# Tuning a minibinder against an Acetobacter PilZ domain-containing protein

The surface this binder covered combined a helical stretch, a loop and several neighbouring strands of a PilZ domain-containing protein from Acetobacter. The binder, a 91-residue miniprotein, met it with strands, loops and a helix of its own.

Target sequence: MEAVALMRTRYDRPRNNQTDSLLQFDSVQPSYEHSHEGMRVRRLRGFDSRTGHFPARIGDQCRLAFSAGGVALSARGATLQDVVRVVYLVKDASKLSSCGSFASDALGANRPATTVLVVEKFDRPEIEIELELIARIPEHALSA

Starting binder: MRRTRTVRLRVPIAIQDGGQLVVIGFAELEVPEDMLDDDGRGNSPEFARRVLEARLAAAPPEQREAVRREYERQREINRRHGLPPLEVVIL

Computed backbone of the complex, before any changes:
Amino acid sequence: MEAVALMRTRYDRPRNNQTDSLLQFDSVQPSYEHSHEGMRVRRLRGFDSRTGHFPARIGDQCRLAFSAGGVALSARGATLQDVVRVVYLVKDASKLSSCGSFASDALGANRPATTVLVVEKFDRPEIEIELELIARIPEHALSA
Amino acid sequence: MRRTRTVRLRVPIAIQDGGQLVVIGFAELEVPEDMLDDDGRGNSPEFARRVLEARLAAAPPEQREAVRREYERQREINRRHGLPPLEVVIL
């Protein structure tokens, strides 16, 4: 459900020439939901959190997107070691091989399922890659 | 409800090489539109098998075992965690 709504909103939404710059930063925040399949974190994008800029190289965006994923998971008591699926959304799948070392560094010994989705465009042209992570929720992370 | 239209997909071939994700090429296949959800995602076992067949046919002969190995690896992960397959979409 939310994957459908998220993708349609990002790709079908008209882009205004100028909106509030604060709203633009808010629009790249990750989102996540709980389900019986575990935790899904979406809209993981690799920008420099200090400047708001996206690195030009897809590999650098990938590294930052995984870092953001780790932060998002840790807020819910999980880690990248709990990830069972990574979904890579990319404009150009031929560039994805340059992300391999950054992905393996982030995941350590964890080898989740991998899906590559080719998208026509993102809502910002500088975005090369976006991640979705599905993670199992550790028992201790379920405590409130 | 019956669907007769098909869609032609170009799907990446991704494998693990030395523990790193590597895209080695692309495969093409034609599937009924109703094999894809509203986001254009294929998440059925039948779709996953068709994608595997297309990838094996398109992959260089020396890499076909790696393609099959990746498919089986992902199938076992999906089974273990109760996840449907999720292969490829047109978006």
């Amino acid at each position: 459900m939310e994957a459908v709504a998220l993708m349609r909103t990002r790709y079908d939404r008209p882009r205004n020439n100028q909106t509030d710059s604060l709203l633009q930063f808010d629009s790249v925040q990750p989102s996540y939901e709980h389900s019986h399949e575990g935790m899904r974190v979406r809209r993981l994008r690799g920008f420099d959190s200090r400047t708001g800029h996206f690195p030009a190289r897809i590999g650098d965006q990938c590294r930052l997107a995984f870092s953001a994923g780790g932060v998002a998971l840790s807020a819910r008591g999980a880690t990248l070691q709990d990830v069972v699926r990574v979904v890579y959304l990319v404009k150009d799948a031929s560039k994805l091989s340059s992300c391999g070392s950054f992905a393996s560094d982030a995941l350590g010994a964890n080898r989740p399922a991998t899906t590559v989705l080719v998208v026509e465009k993102f809502d910002r042209p500088e975005i090369e890659i976006e991640l979705e992570l599905i993670a199992r929720i550790p028992e201790h992370a379920l405590s409130a | 409800m019956r669907r007769t239209r098909t869609v032609r997909l170009r799907v990446p071939i991704a494998i693990q090489d030395g523990g790193q994700l590597v895209v080695i090429g692309f495969a093409e296949l034609e599937v009924p539109e109703d094999m894809l959800d509203d986001d254009g995602r294929g998440n059925s076992p039948e779709f996953a098998r068709r994608v595997l067949e297309a990838r094996l046919a398109a992959a260089p002969p020396e890499q076909r075992e790696a393609v099959r190995r990746e498919y089986e690896r992902q199938r076992e992960i999906n089974r273990r965690h109760g996840l449907p397959p999720l292969e490829v979409v047109i978006l």

All structures and binding effects here were model predictions, and experiments might show something different. Each variant was built on the running best and compared with it.

## Around the binder's second strand

The first variant combined Q20M and L21E in the binder's second strand. Q20 had rested against target G100 and S101, and L21 against target Y88, L96 and T114. With these mutations, the complex was predicted to be far less stable. M20 kept G100, but E21 only grazed T114. Placing a charge against a largely nonpolar patch was a likely cost, although the mutations were not tested separately.

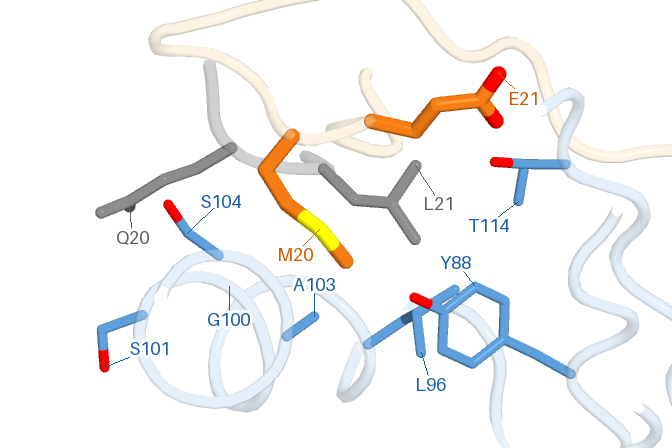
L21E and Q20M near target Y88, L96, G100 and T114, with old side chains in gray, new ones in orange and target residues in blue. These views use one predicted model apiece and draw its polar contacts as dashes; the description keeps to bonds found in a majority of the models.

Next came A14I, G19H and Q20T. Binder A14 had made no steady contact, G19 had only brushed target S104 and R111, and Q20 lay against G100 and S101. The change seemed to help predicted binding, and this variant became the running best.

I14 reached target V116, and T20 met S97 and G100. H19 settled against target A103, S104, L107 and R111 and hydrogen-bonded to the backbone of G108 and N110. Larger side chains at 14 and 19 plausibly filled unused space, though no mutation could take sole credit.

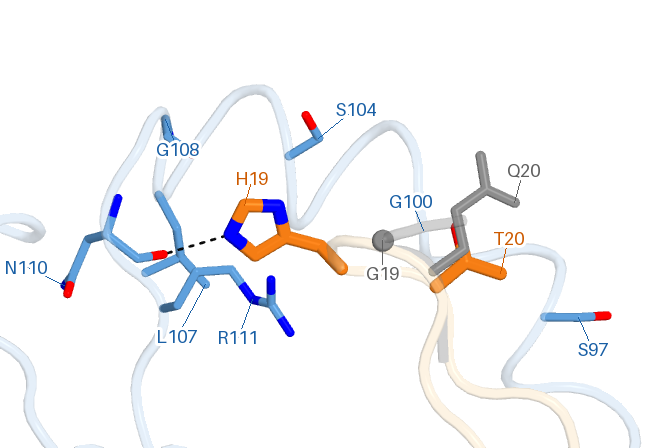
G19H and Q20T near target S97, S104, L107 and R111, with the old binder laid onto the new pose.

H19N, R73M and L86W followed. Besides H19's contacts, these put in play the hydrogen bonds from binder R73 to the backbone of target R111 and P112, and binder L86's contacts with target R85, V87 and T115. The variant was evaluated for binding, and the prediction was strongly unfavorable. The model could not place the binder with confidence, so there were no reliable new contacts to interpret.

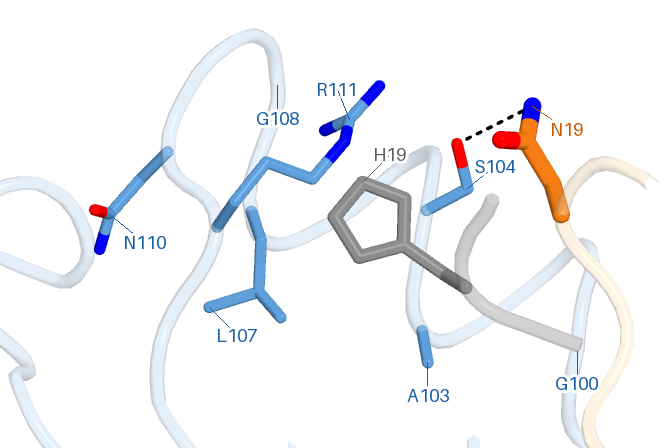
H19N near target A103, S104, L107 and R111.

## The fourth strand and the polar contacts

E87N altered a residue in the binder's fourth strand that had only skimmed target T115 and L117. The mutant was classified as neutral for predicted affinity and was not kept. N87 made a backbone hydrogen bond to T115, while binder L86 lost target V87. The old side chain had probably contributed little.

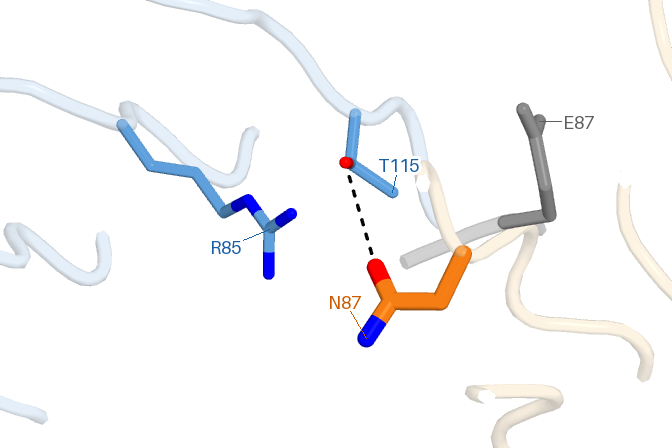
E87N near target R85 and T115, with the old binder laid onto the new pose.

Q16Y and R73F replaced two hydrogen-bonding residues with aromatic ones. Binder Q16 had bonded to target T114, and R73 to the backbone of R111 and P112. Once the binder acquired both, the modelled complex was much less stable. Both rings leaned against R111, the original bonds disappeared, and binder H19 lost target A103, S104 and L107. Although R73 had sat near a like charge on R111, its bonds may have outweighed that repulsion.

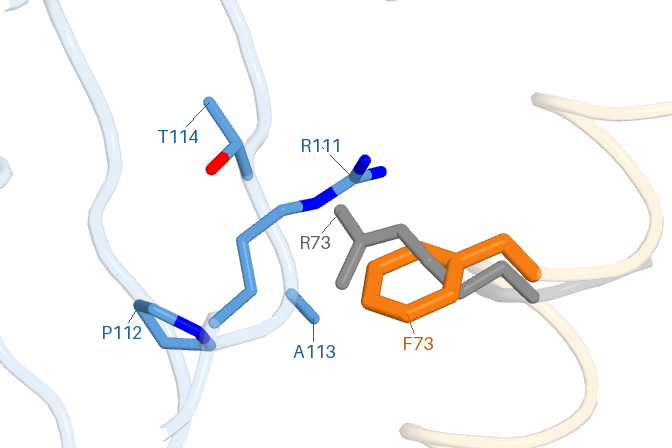
R73F beside target R111, P112, A113 and T114.

G18R was paired with R41D. Binder G18 had made a backbone hydrogen bond to target R111, while binder R41, close to target R40, had touched L117 and formed a salt bridge with E132. The pair seemed to hurt predicted binding badly. R18 found no steady partner, D41 hardly reached L117, and H19 again left A103, S104 and L107. Either mutation could have clashed electrostatically: arginine near R111, or aspartate near E132.

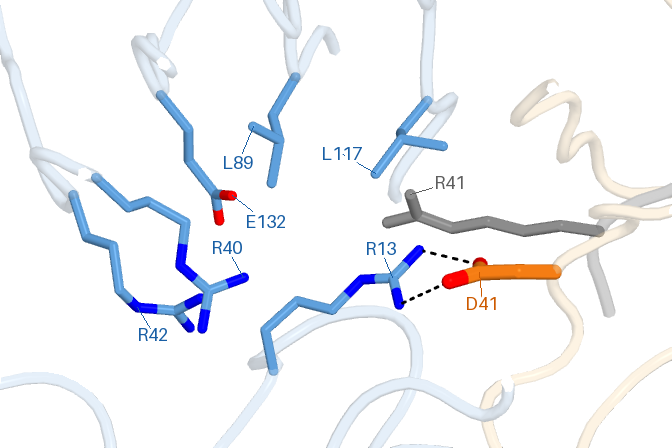
R41D near target R40, L117 and E132.

## Nonpolar contacts along the target's helix and strands

L21V shortened a binder side chain that had touched target Y88 and L96, at a position whose backbone bonded to that of S97. Its predicted effect on binding was favorable, and it entered the running best.

V21 gave up Y88 but kept L96 and the S97 bond, and gained T114. As the binder readjusted, its F26 reached target V118 and its V88 reached T115, though a few other contacts lapsed. Valine is compact, nonpolar and well suited to strands, and may have let the surfaces seat together better.

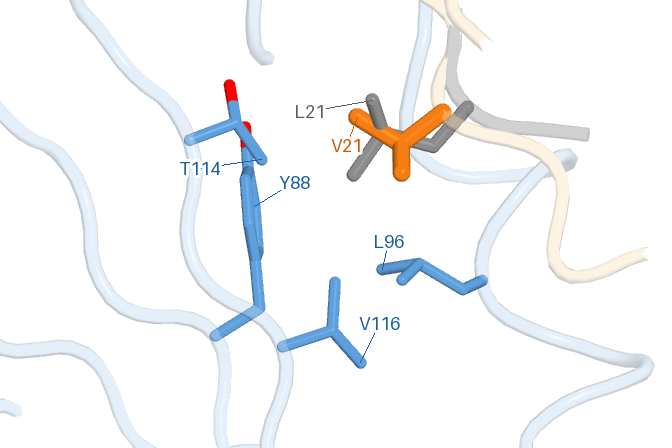
L21V among target Y88, L96, T114 and V116.

L83V and I90F changed binder residues that had rested on target V84 and V118, respectively. This mutant was classed as sharply lowering predicted affinity. V83 still met target V84, but F90 had no steady contact. Binder Q16 lost its bond to T114, and H19 lost A103 and L107, suggesting a disturbance that spread well beyond the mutated sites.

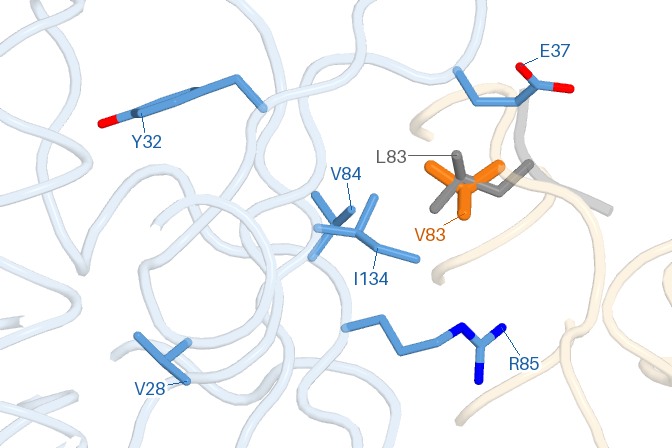
L83V near target Y32, V84 and R85.

I77V and I90S came next. I77, in the binder's second helix, had lain against target P112 and A113, and I90 against V118. With both in place, the complex was predicted to be more stable, and both were carried forward. V77 kept the same partners, S90 only brushed L117, and binder R73 gained a hydrogen bond to the backbone of target R111. Smaller side chains may have eased the fit, but the contacts did not clearly explain the gain.

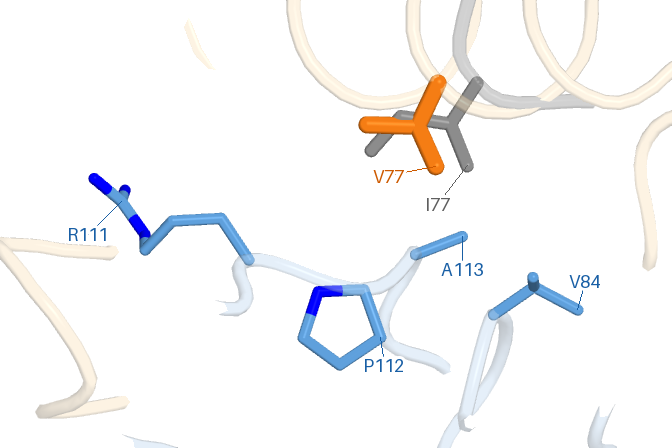
I77V near target V84, R111, P112 and A113.

## Polar partners and the patches at target A93 and V84

Q16E, R41H and R73H were introduced together. Binder Q16 had bonded to target T114, R41 had paired with E132, and R73 had bonded to the backbone of R111 and P112. The combination appeared very harmful to modelled binding. E16 only grazed R111, H41 had no steady contact, and H73 bonded to R111 but not P112. The shorter histidines probably lacked arginine's reach, though the blame could not be divided among the mutations.

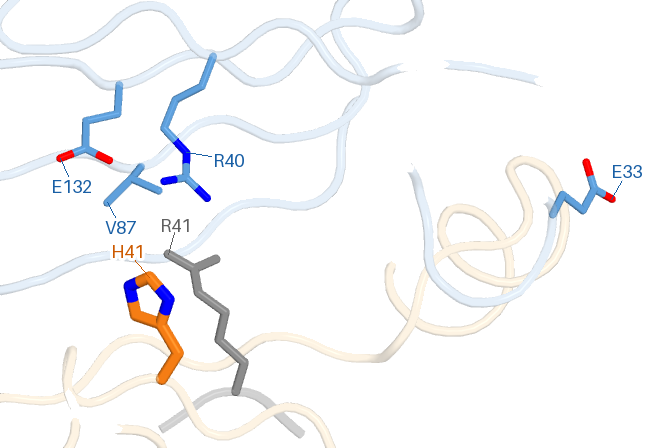
R41H near target E33, R40, V87 and E132.

V23T put a hydroxyl in place of a methyl group on a binder residue touching target A93. The computed verdict on binding was strongly unfavorable. T23 still touched A93, but the binder shifted, losing Q16's bond to T114 and H19's contacts with A103 and L107. Because the two side chains are similar in shape, polarity in a nonpolar spot was the likely problem.

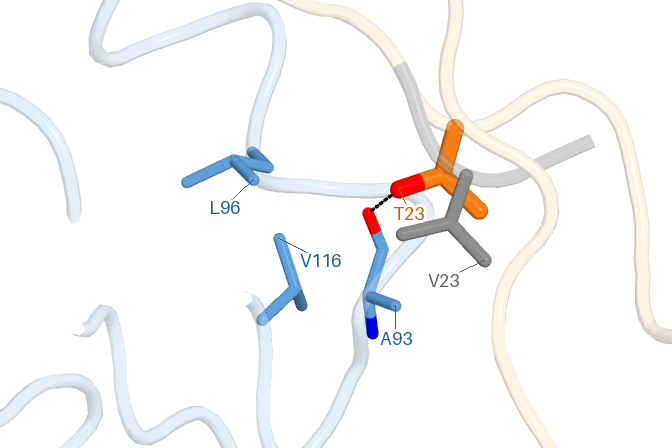
V23T near target A93, L96 and V116.

L83E and P84V altered a binder loop in which L83 had touched target V84 and P84 had made a backbone hydrogen bond to target R85. The mutant was predicted to be affinity-reducing. E83 met target Y32 instead, and the binder's new valine took over the contact with target V84. The R85 bond vanished, as did binder L86's backbone bond to T115. Proline's rigidity may have helped align this loop, although L83E could also have been responsible.

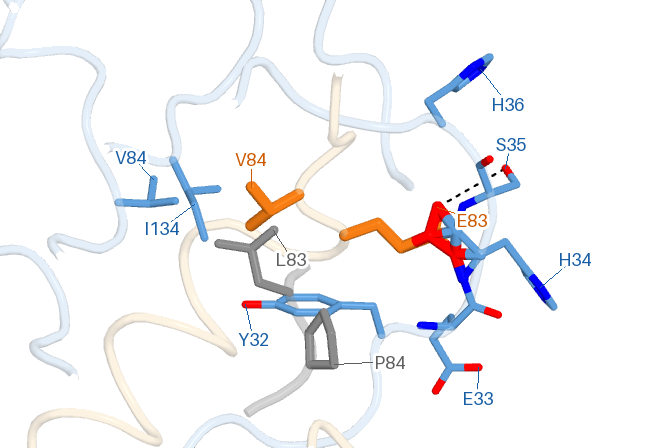
P84V and L83E near target Y32, H36 and V84, with the old binder laid onto the new pose.

## The binder's strands facing target T114 and V116

I14L and Q16R changed the binder's first strand, where I14 had touched target V116 and Q16 had bonded to T114. The resulting complex was expected to be far less stable. L14 kept V116, but R16 scarcely touched T114, and binder H19 lost A103, L107 and its bond to N110. Q16's bond may have helped position the loop carrying H19, though I14L was not ruled out.

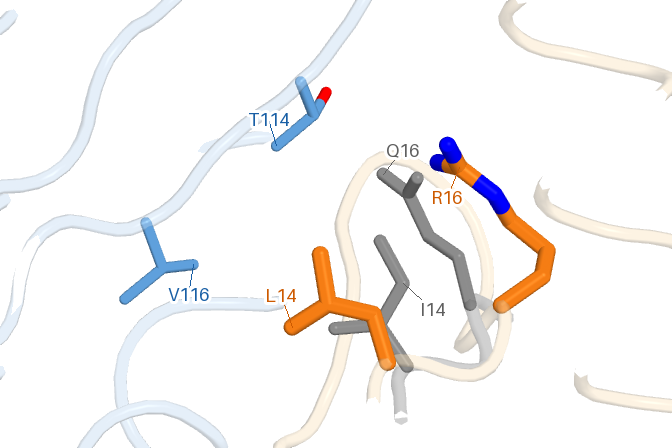
I14L and Q16R beside target T114 and V116.

V23I enlarged the binder residue resting on target A93. The change seemed to do essentially nothing to predicted binding, and valine stayed. I23 reached target L96 and V116 as well as A93, so extra contacts did not guarantee a gain. Together with V23T, this suggested that nonpolar character mattered more here than a small difference in size.

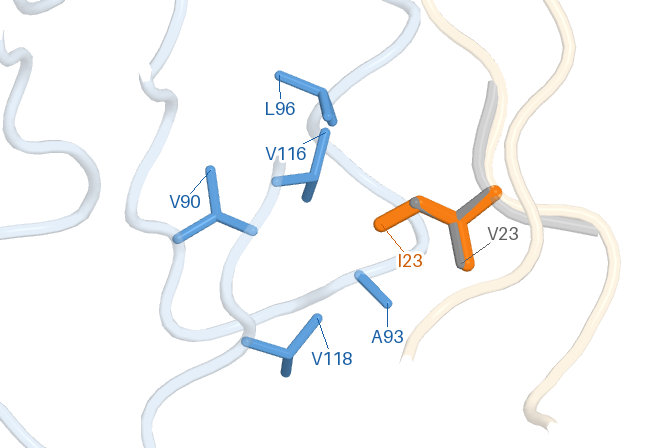
V23I among target A93, L96 and V116.

Q16M, V21F and L83Q followed. Binder Q16 had bonded to target T114, V21 had touched L96 and T114 and bonded to S97, and L83 had touched V84. The predicted effect on binding was highly unfavorable. M16 had no steady contact, and Q83 bonded to the backbone of target E37. F21 spread across Y88, L96, C99 and G100 but lost T114 and the S97 bond. Its bulk may have pried the surfaces apart, consistent with valine outperforming leucine, but the other mutations clouded that reading.

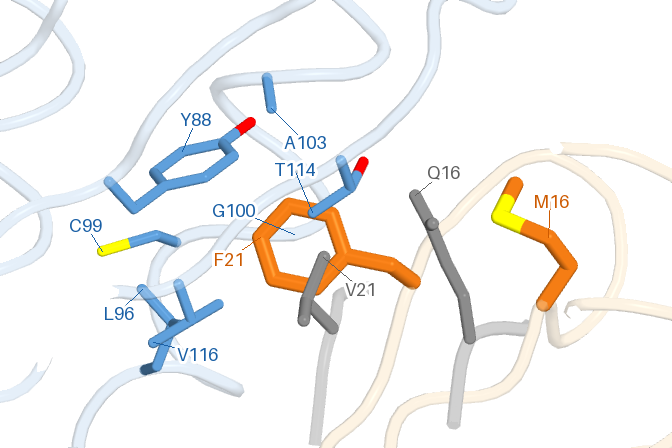
V21F and Q16M near target Y88, L96, C99, G100 and T114.

## The binder's loops and the target surface near L107

H19Y was combined with N43D and E87D. Binder H19 had nestled against target A103, S104, L107 and R111 and bonded to the backbone of N110; N43 had bonded to target H34, and E87 had skimmed T115. The mutant was classified as much weaker in predicted affinity.

Y19 kept the same packing partners but bonded to G108 instead. D43 lost H34, D87 remained marginal, and binder L86 lost its backbone bond to T115. The lost hydrogen bonds offered a possible explanation, so tyrosine alone could not be blamed.

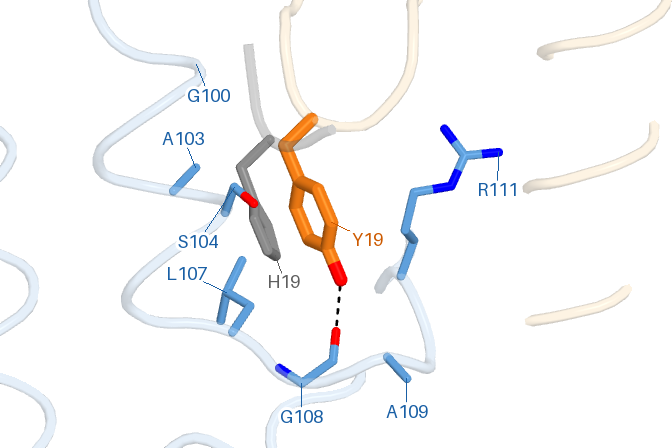
H19Y near target A103, S104, L107, G108 and R111.

H19G removed the binder side chain that lay between target A103, S104, L107 and R111. With glycine restored, the complex was predicted to be less stable. G19 made no steady contact, and the bonds from binder Q16 to T114 and V21 to S97 also disappeared. This single mutation supported the inference that histidine had contributed to the earlier gain and steadied its neighbours.

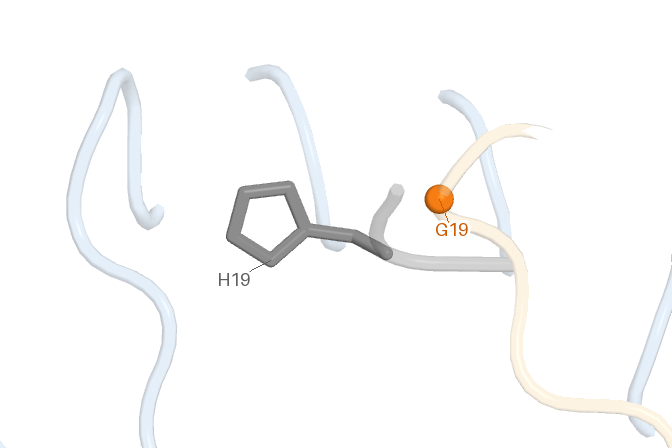
H19G, with the old binder laid onto the new pose and no target residue close enough to be drawn.

## What this target wants from a binder

The overall best design carried A14I, G19H, Q20T, L21V, I77V and I90S. It was predicted to bind far better than the start, with a confidently modelled interface.

Final binder: MRRTRTVRLRVPIIIQDGHTVVVIGFAELEVPEDMLDDDGRGNSPEFARRVLEARLAAAPPEQREAVRREYERQREVNRRHGLPPLEVVSL

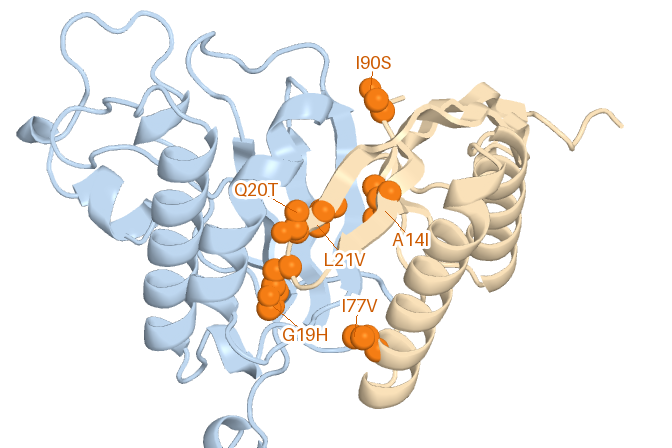
The whole final complex, with the target in pale blue, the binder in pale orange and side chains that differ from the start as orange spheres.

The predictions favored histidine at binder position 19, able both to fill the space by target A103, S104, L107 and R111 and to bond to the nearby backbone. They favored modest nonpolar side chains in the binder's strands: valine at 21 against target L96 and T114, and valine or isoleucine at 23 against A93. I14 against target V116, T20, V77 and S90 were supported only as parts of combinations.

The favored designs also kept binder Q16 bonded to target T114, R41 paired with E132, and R73 bonded to the backbone of R111 and P112. Binder L83, P84 and L86 held the stretch along target V84, R85 and T115. These preferences were less certain, since each position was changed only alongside others.

The predictions argued against a polar side chain at binder 23, against stripping the side chain from 19 and, more tentatively, against charge or bulk at 21. Above all, they disfavored mutations that made local contacts while dislodging H19 or breaking hydrogen bonds elsewhere in the interface.